# Substitutions in a minibinder against an FBD domain-containing protein

The target is an FBD domain-containing protein from Poaceae.

Target sequence: MLKLSELLGKTAISNLHLNFRCEKIWVKPEGRKQLLPVFRKLSFVNLFNISEEYDLNWTMFILQGAPTLKELCITVRDHLCEMTKGKRRYMHEFSEEKDKGLEWEPSALDFNHHSLAELCIYGFRAQDKFVRYARNIMEAAVNLVAVNLYKNPGCEKCKRRLPSGWTLTEMLLIRDKISKGMSSNVGVRFPS

Starting binder sequence: MRLHLPKRWLSLALLIEVVQAAVDASGDPDVTIVFPPPPPGEPDDDRARMRATIEELRARARAN

All structures and binding effects here are computed rather than measured, and they may be mistaken.

## K7L and I33N

Is predicted binding gained or reduced with K7L and I33N in the binder?

Result: Greatly reduced. The starting design remains the baseline, the best design so far, from which each mutant is made. Its loop residue Lys7 only grazes the target, while Ile33 pairs its backbone with target His17 and Asn19 and rests against Leu18. The mutant cannot be placed reliably. Putting polar asparagine against leucine is a plausible cause, though the substitutions are not tested separately.

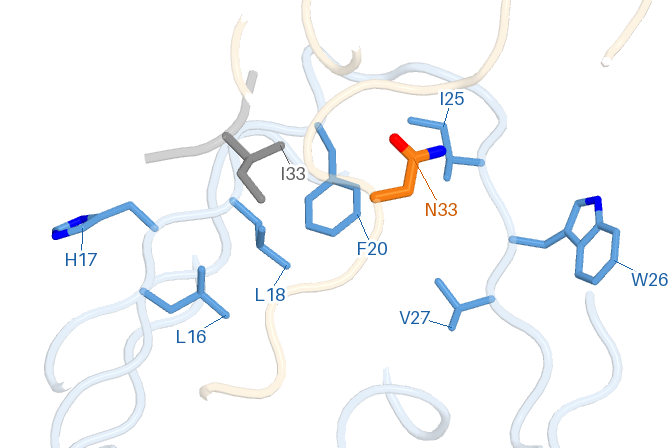
I33N, laid onto the earlier pose near target His17, Leu18 and Phe20, with the old side chain gray, the new one orange and target residues blue. The close-ups each come from a single predicted structure, whose polar contacts are dashed; the text goes by what most predictions agree on, which may be fewer bonds.

## V31M

If V31M were adopted, would it be worth keeping?

Result: No, predicted binding declines. Binder Val31 nestles against target Ile13 and Leu16 while its backbone hydrogen-bonds to Asn15 and His17. Methionine yields no dependable pose. It is also hydrophobic, so its extra length or weaker preference for strands may be the trouble.

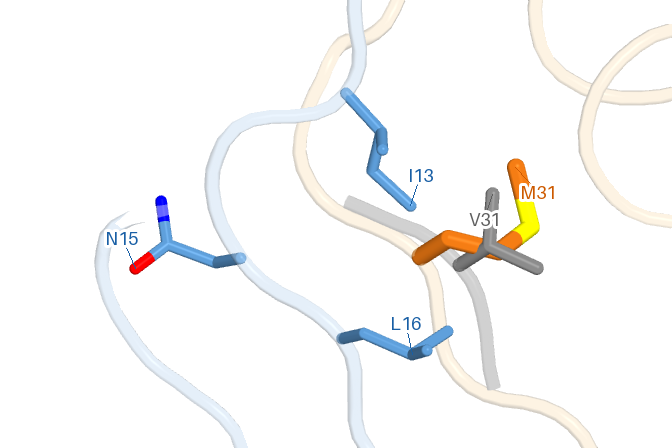
V31M beside target Ile13, Asn15 and Leu16.

## V31K

How would you characterise the effect of V31K on binding?

Result: Unfavourable, as modelled binding suffers. Again the binder has no well-defined placement. Lysine would bring a charge to the greasy patch formed by target Ile13 and Leu16. Like methionine, it is long and flexible, which suggests that this site prefers something compact.

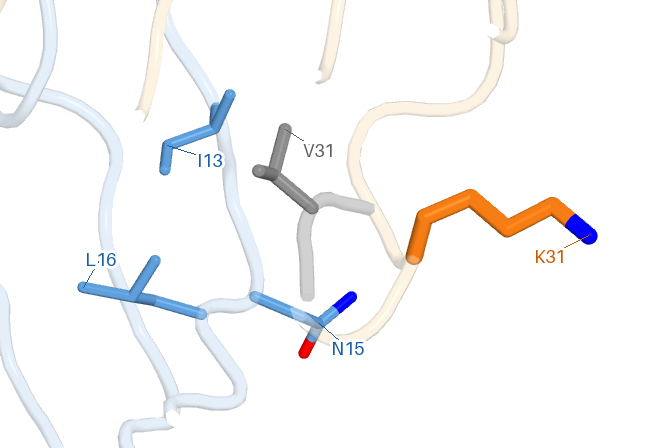
V31K beside target Ile13, Asn15 and Leu16.

## I16A

Is binding gained or reduced with I16A?

Result: Gained, by a large predicted margin, and this mutant becomes the baseline. On the binder's helix, Ile16 meets target Gln34, Leu35 and Val38; alanine keeps only Leu35 and Val38. Elsewhere, binder Lys7 reaches target Trp26, and binder Arg8 gains a backbone hydrogen bond to Trp26 and contact with target Ile25, which binder Phe35 releases. The smaller side chain probably lets the helices settle together and helps the neighbouring strand engage.

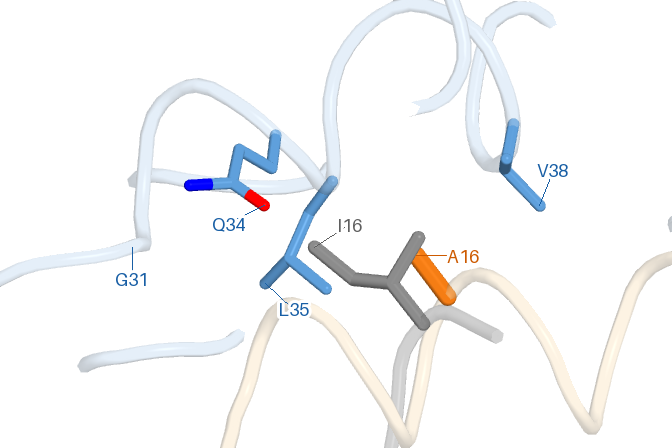
I16A facing target Gln34, Leu35 and Val38.

## T32I

Would T32I be worth keeping for binding purposes?

Result: No, computed binding declines. Threonine and isoleucine at this binder strand position both touch target His17. Other contacts rearrange: binder Leu10 gains a backbone bond to target Lys28, while binder Pro29 loses its bond to target Ser14. Threonine's hydroxyl may suit a polar neighbour better, but the contacts give no clear explanation.

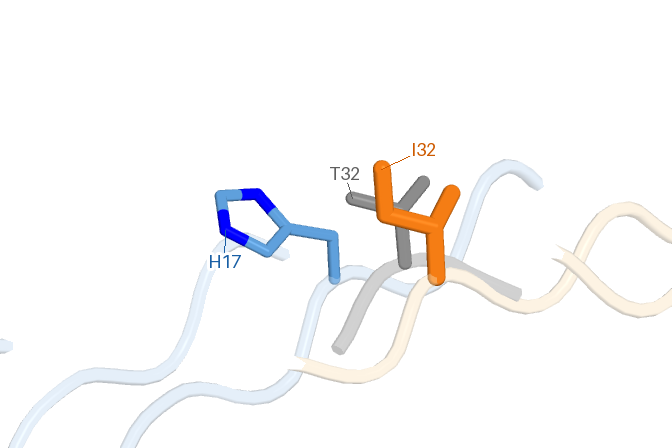
T32I next to target His17.

## F35E

What effect does F35E have on binding?

Result: A very unfavourable one, as predicted binding suffers badly. Just past the binder's strand, Phe35 lies against target Leu18 and Phe20 and shares a backbone hydrogen bond with Asn19. With glutamate, no convincing complex emerges. A carboxylate is costly to remove from water and is likely a poor cover for this hydrophobic surface.

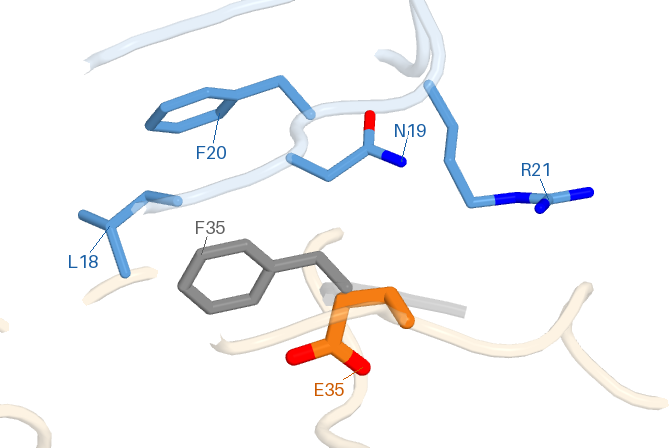
F35E near target Leu18, Asn19 and Phe20.

## R8V and V31N

Is binding gained or reduced with R8V and V31N together?

Result: Sharply reduced in the prediction. The substitutions fall on separate binder strands: Arg8 touches target Ile25 and pairs with Trp26, while Val31 covers target Ile13 and Leu16. The mutant's pose is uncertain. Asparagine's polarity could spoil the fit at position 31, but R8V may share the blame.

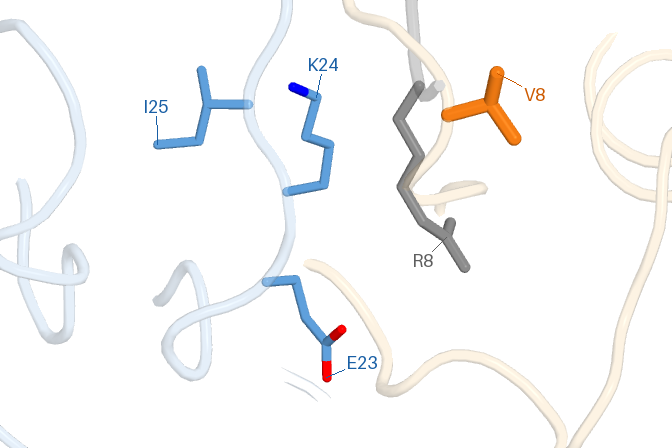
R8V near target Glu23, Lys24 and Ile25.

## L12F

If L12F were adopted, would it be worth keeping?

Result: Not especially; predicted binding barely changes, and the baseline keeps leucine. Leu12, on the binder's helix, sits among target Val27, Gly31, Arg32, Leu35 and Phe61. Phenylalanine retains most of these neighbours and adds target Pro29 and a backbone bond to Glu30. The binder shifts, gaining some contacts elsewhere and losing others. The pocket seems to tolerate a larger hydrophobic group without rewarding it.

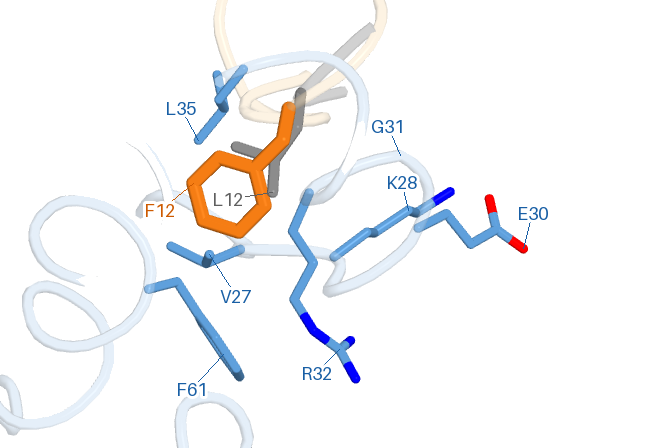
L12F among target Val27, Arg32, Leu35 and Phe61.

## M1S and W9E

How would you characterise the joint effect of M1S and W9E?

Result: Favourable, as modelled binding improves, and both join the baseline. Binder position 1 has no lasting target contact in either form. On a binder strand, Trp9 leans on target Trp26 and Lys28; Glu9 gives up Trp26 here but forms a salt bridge with Lys28. That charge pairing is the more visible explanation, although an indirect contribution from Ser1 cannot be excluded.

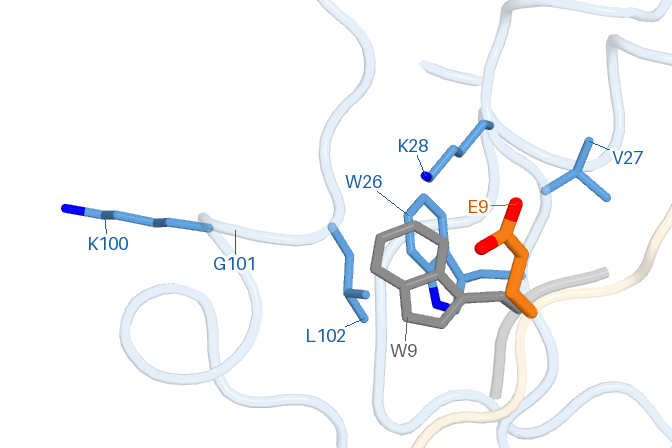
W9E beside target Trp26, Val27 and Lys28.

## S1K and A16F

Is binding gained or reduced with S1K and A16F?

Result: Reduced, according to the prediction. Binder position 1 still has no steady partner. Where binder Ala16 touches target Val38, phenylalanine reaches Leu36 and Phe39 instead. The binder moves, and its Glu9 loses the salt bridge to target Lys28. Crowding by the ring may be responsible, though this pair cannot establish that.

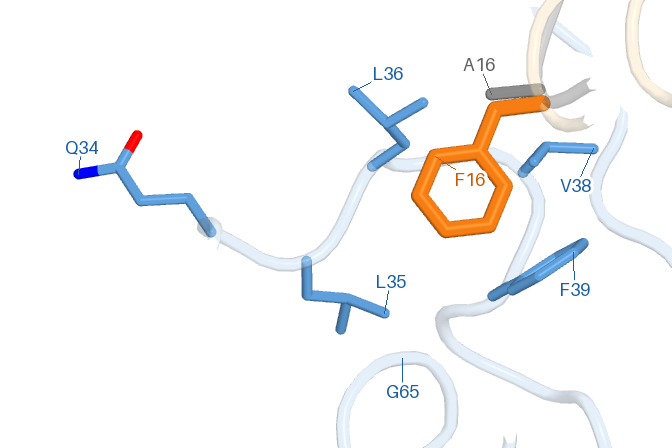
A16F near target Leu36, Val38 and Phe39.

## E9F and T32N

Would E9F and T32N be worth keeping together?

Result: No, predicted binding declines steeply. Binder Phe9 contacts target Trp26 and Lys28, as tryptophan does at this position, but cannot form the salt bridge. Binder Asn32 still touches target His17, though asparagine favours strands less than threonine does. Either change, or both, could account for the drop.

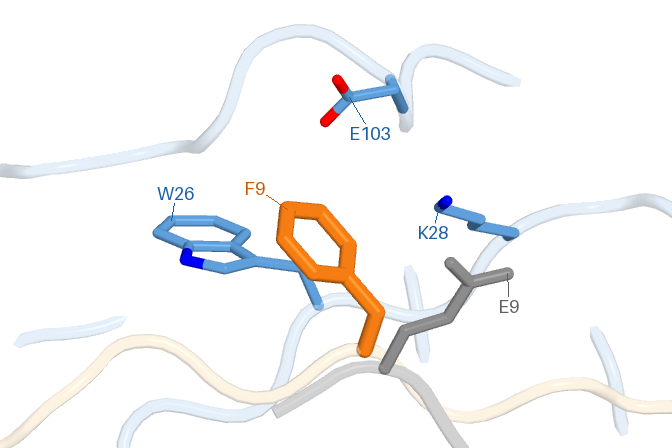
E9F near target Trp26, Lys28 and Glu103.

## V31I and I33T

What effect do V31I and I33T have on binding?

Result: A strongly unfavourable one in the model. Binder Ile31 keeps its backbone bond to target His17 but loses the one to Asn15, along with valine's packing against Ile13 and Leu16. Binder Thr33 keeps its backbone bonds but no longer covers target Leu18, and the pose changes. Whichever substitution matters more, backbone pairing appears insufficient without well-fitted hydrophobic side chains.

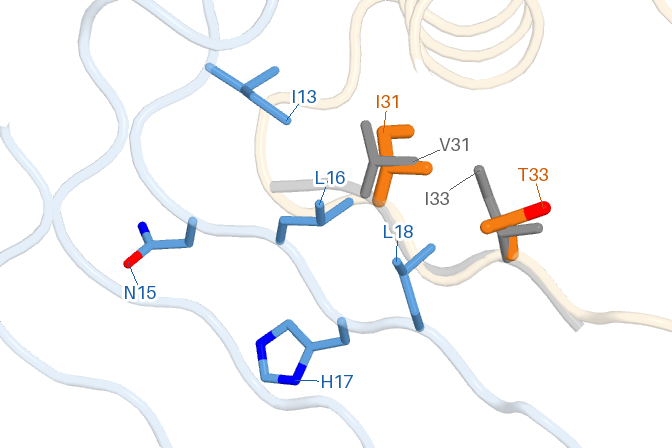
V31I and I33T along target Ile13, Asn15, Leu16, His17 and Leu18.

## F35P

Is binding gained or reduced with F35P?

Result: Predicted binding is greatly reduced. In the baseline, binder Phe35 covers target Leu18, Phe20 and Ile25 and bonds to the backbone of Asn19. The mutant finds no reliable placement. Proline restricts the backbone and lacks an amide hydrogen. Like glutamate, it also removes the aromatic ring, which may be their shared problem.

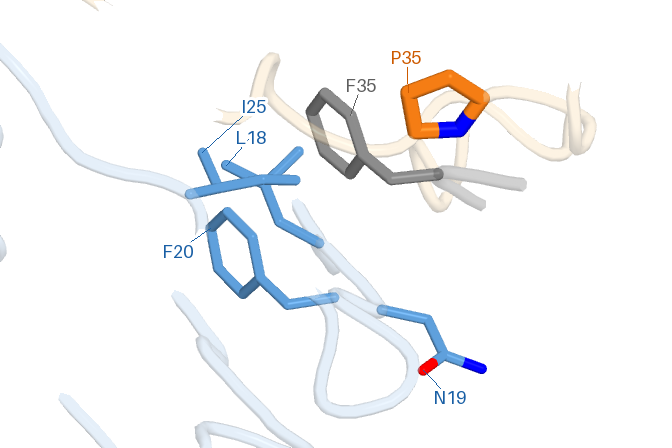
F35P, laid onto the earlier pose, with target Leu18, Asn19, Phe20 and Ile25.

## L12N

If L12N were adopted, would it be worth keeping?

Result: No, computed binding declines. Binder Asn12 hydrogen-bonds to the backbone of target Lys28 and touches Glu30, Gln34 and Leu35, but loses leucine's contacts with Val27, Arg32 and Phe61. The salt bridge from binder Glu9 also disappears. The new hydrogen bond apparently does not repay the lost hydrophobic burial.

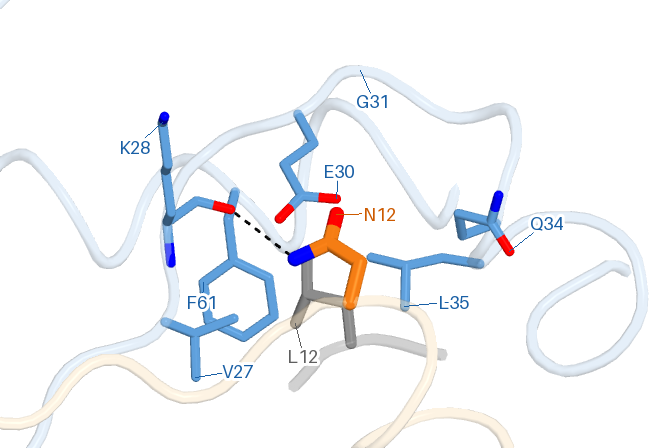
L12N among target Val27, Lys28, Glu30, Leu35 and Phe61.

## K7I and Q20R

How would you characterise the effect of K7I with Q20R?

Result: Unfavourable, as predicted binding suffers. Binder position 7 trades target Leu102 for Trp26. On the binder's helix, Gln20 touches target Leu7 and Val38 and hydrogen-bonds to the backbone of Thr11. Arginine adds a bond to the backbone of target Leu8, but loses Leu7 and comes close to Arg40. Repulsion between the positive charges could hurt, though this mutant alone cannot assign the cause.

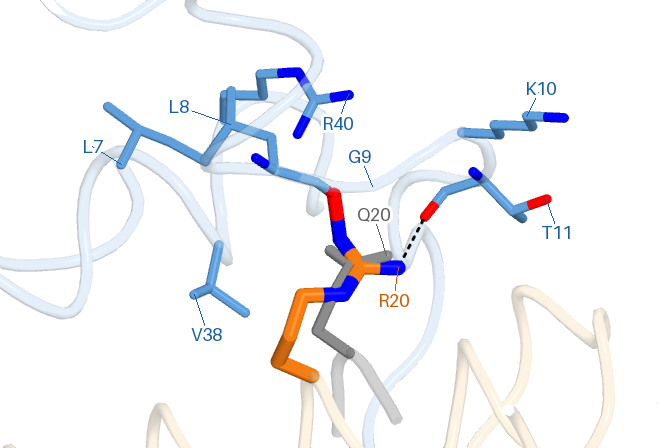
Q20R near target Leu7, Leu8, Thr11, Val38 and Arg40.

## A16Y

Is binding gained or reduced with A16Y?

Result: Heavily reduced in the model. Like phenylalanine, tyrosine exchanges target Val38 for Leu36 and Phe39 and displaces the binder. Binder Leu12 loses hold of target Arg32 and Leu35. With alanine also well ahead of isoleucine, the likely lesson is that bulk at position 16 keeps the helix from seating well.

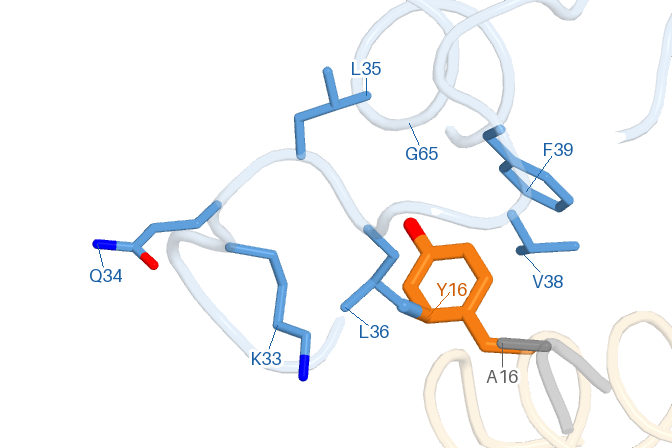
A16Y near target Leu35, Leu36, Val38 and Phe39.

## K7I

Would K7I on its own be worth keeping?

Result: Yes, predicted binding improves, and it enters the baseline. Binder Lys7 contacts target Leu102, whereas Ile7 only brushes target Ile25, so the benefit is probably indirect. Binder Leu10 gains a backbone bond to target Lys28 and binder Leu12 reaches target Pro29, while binder Arg8 lets go of target Glu23, Lys24 and Ile25. The same gains appear in poorer mutants, so they do not fully explain the outcome. The comparison does point to Q20R as the liability in the earlier pair.

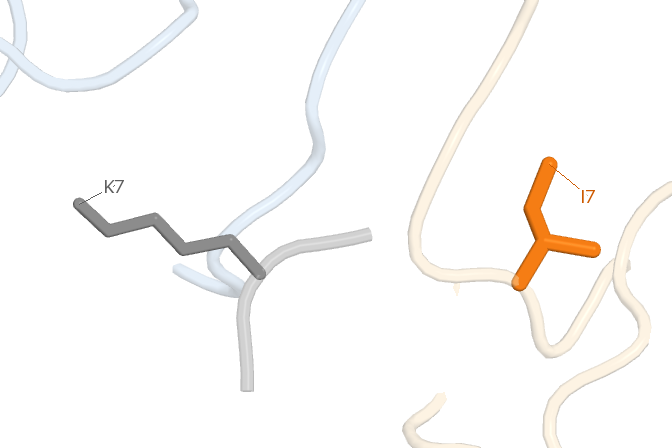
K7I, with the old binder laid onto the new pose and no target residue close enough to be drawn.

## L12E

What effect does L12E have on binding?

Result: A very unfavourable one, as modelled binding falls far below the baseline. Binder Glu12 stays against target Pro29, Leu35 and Phe61 but loses Val27, Arg32 and the backbone bond to Lys28. Farther away, binder Asp24 loses its salt bridge with target Lys10. Burying a charge in this largely hydrophobic pocket, beside target Glu30, probably costs even more than placing neutral asparagine there.

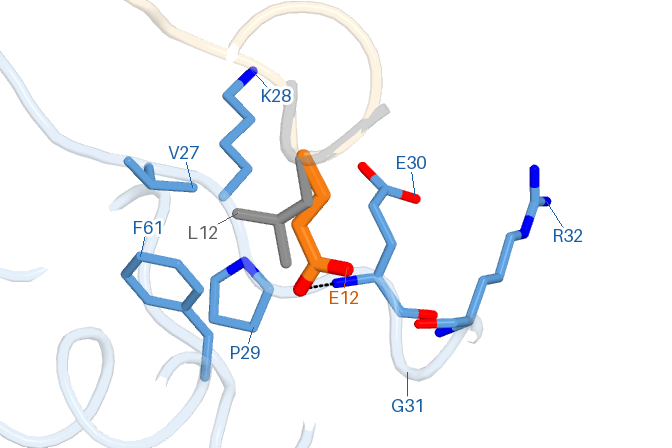
L12E among target Val27, Pro29, Glu30 and Phe61.

## What this target wants from a binder

The best design in the series carries M1S, K7I, W9E and I16A, and its predicted binding ranks far above that of the start.

Final binder sequence: SRLHLPIRELSLALLAEVVQAAVDASGDPDVTIVFPPPPPGEPDDDRARMRATIEELRARARAN

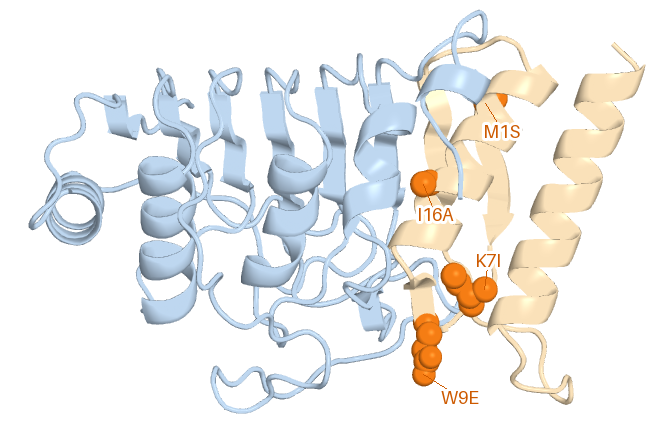
The whole final complex, with the target pale blue, the binder pale orange and the side chains that differ from the start as orange spheres.

The predictions favour a binder that pairs its backbone with two stretches of the target. Along target Asn15 to Asn19, that pairing comes with hydrophobic side chains: compact binder Val31 against target Ile13 and Leu16, binder Ile33 against target Leu18, and aromatic binder Phe35 over target Leu18, Phe20 and Ile25. Threonine is the preferred residue among those tried at binder position 32. Along target Trp26 to Lys28, binder Arg8 and Leu10 supply the backbone bonds, and acidic Glu9 complements the target's lysine.

On the binder's helix, the predictions favour leucine or phenylalanine at position 12, a small alanine at 16 facing target Leu35 and Val38, and neutral glutamine at 20. In the binder's loop at position 7, isoleucine does better than lysine, for reasons that remain unclear.

The binder changes to avoid, by these predictions, are bulk at position 16, polar or charged groups at 12, long side chains at 31, loss of the ring at 35 and arginine at 20, near target Arg40. Polar residues at 33 also look unpromising, although they appear only alongside other substitutions.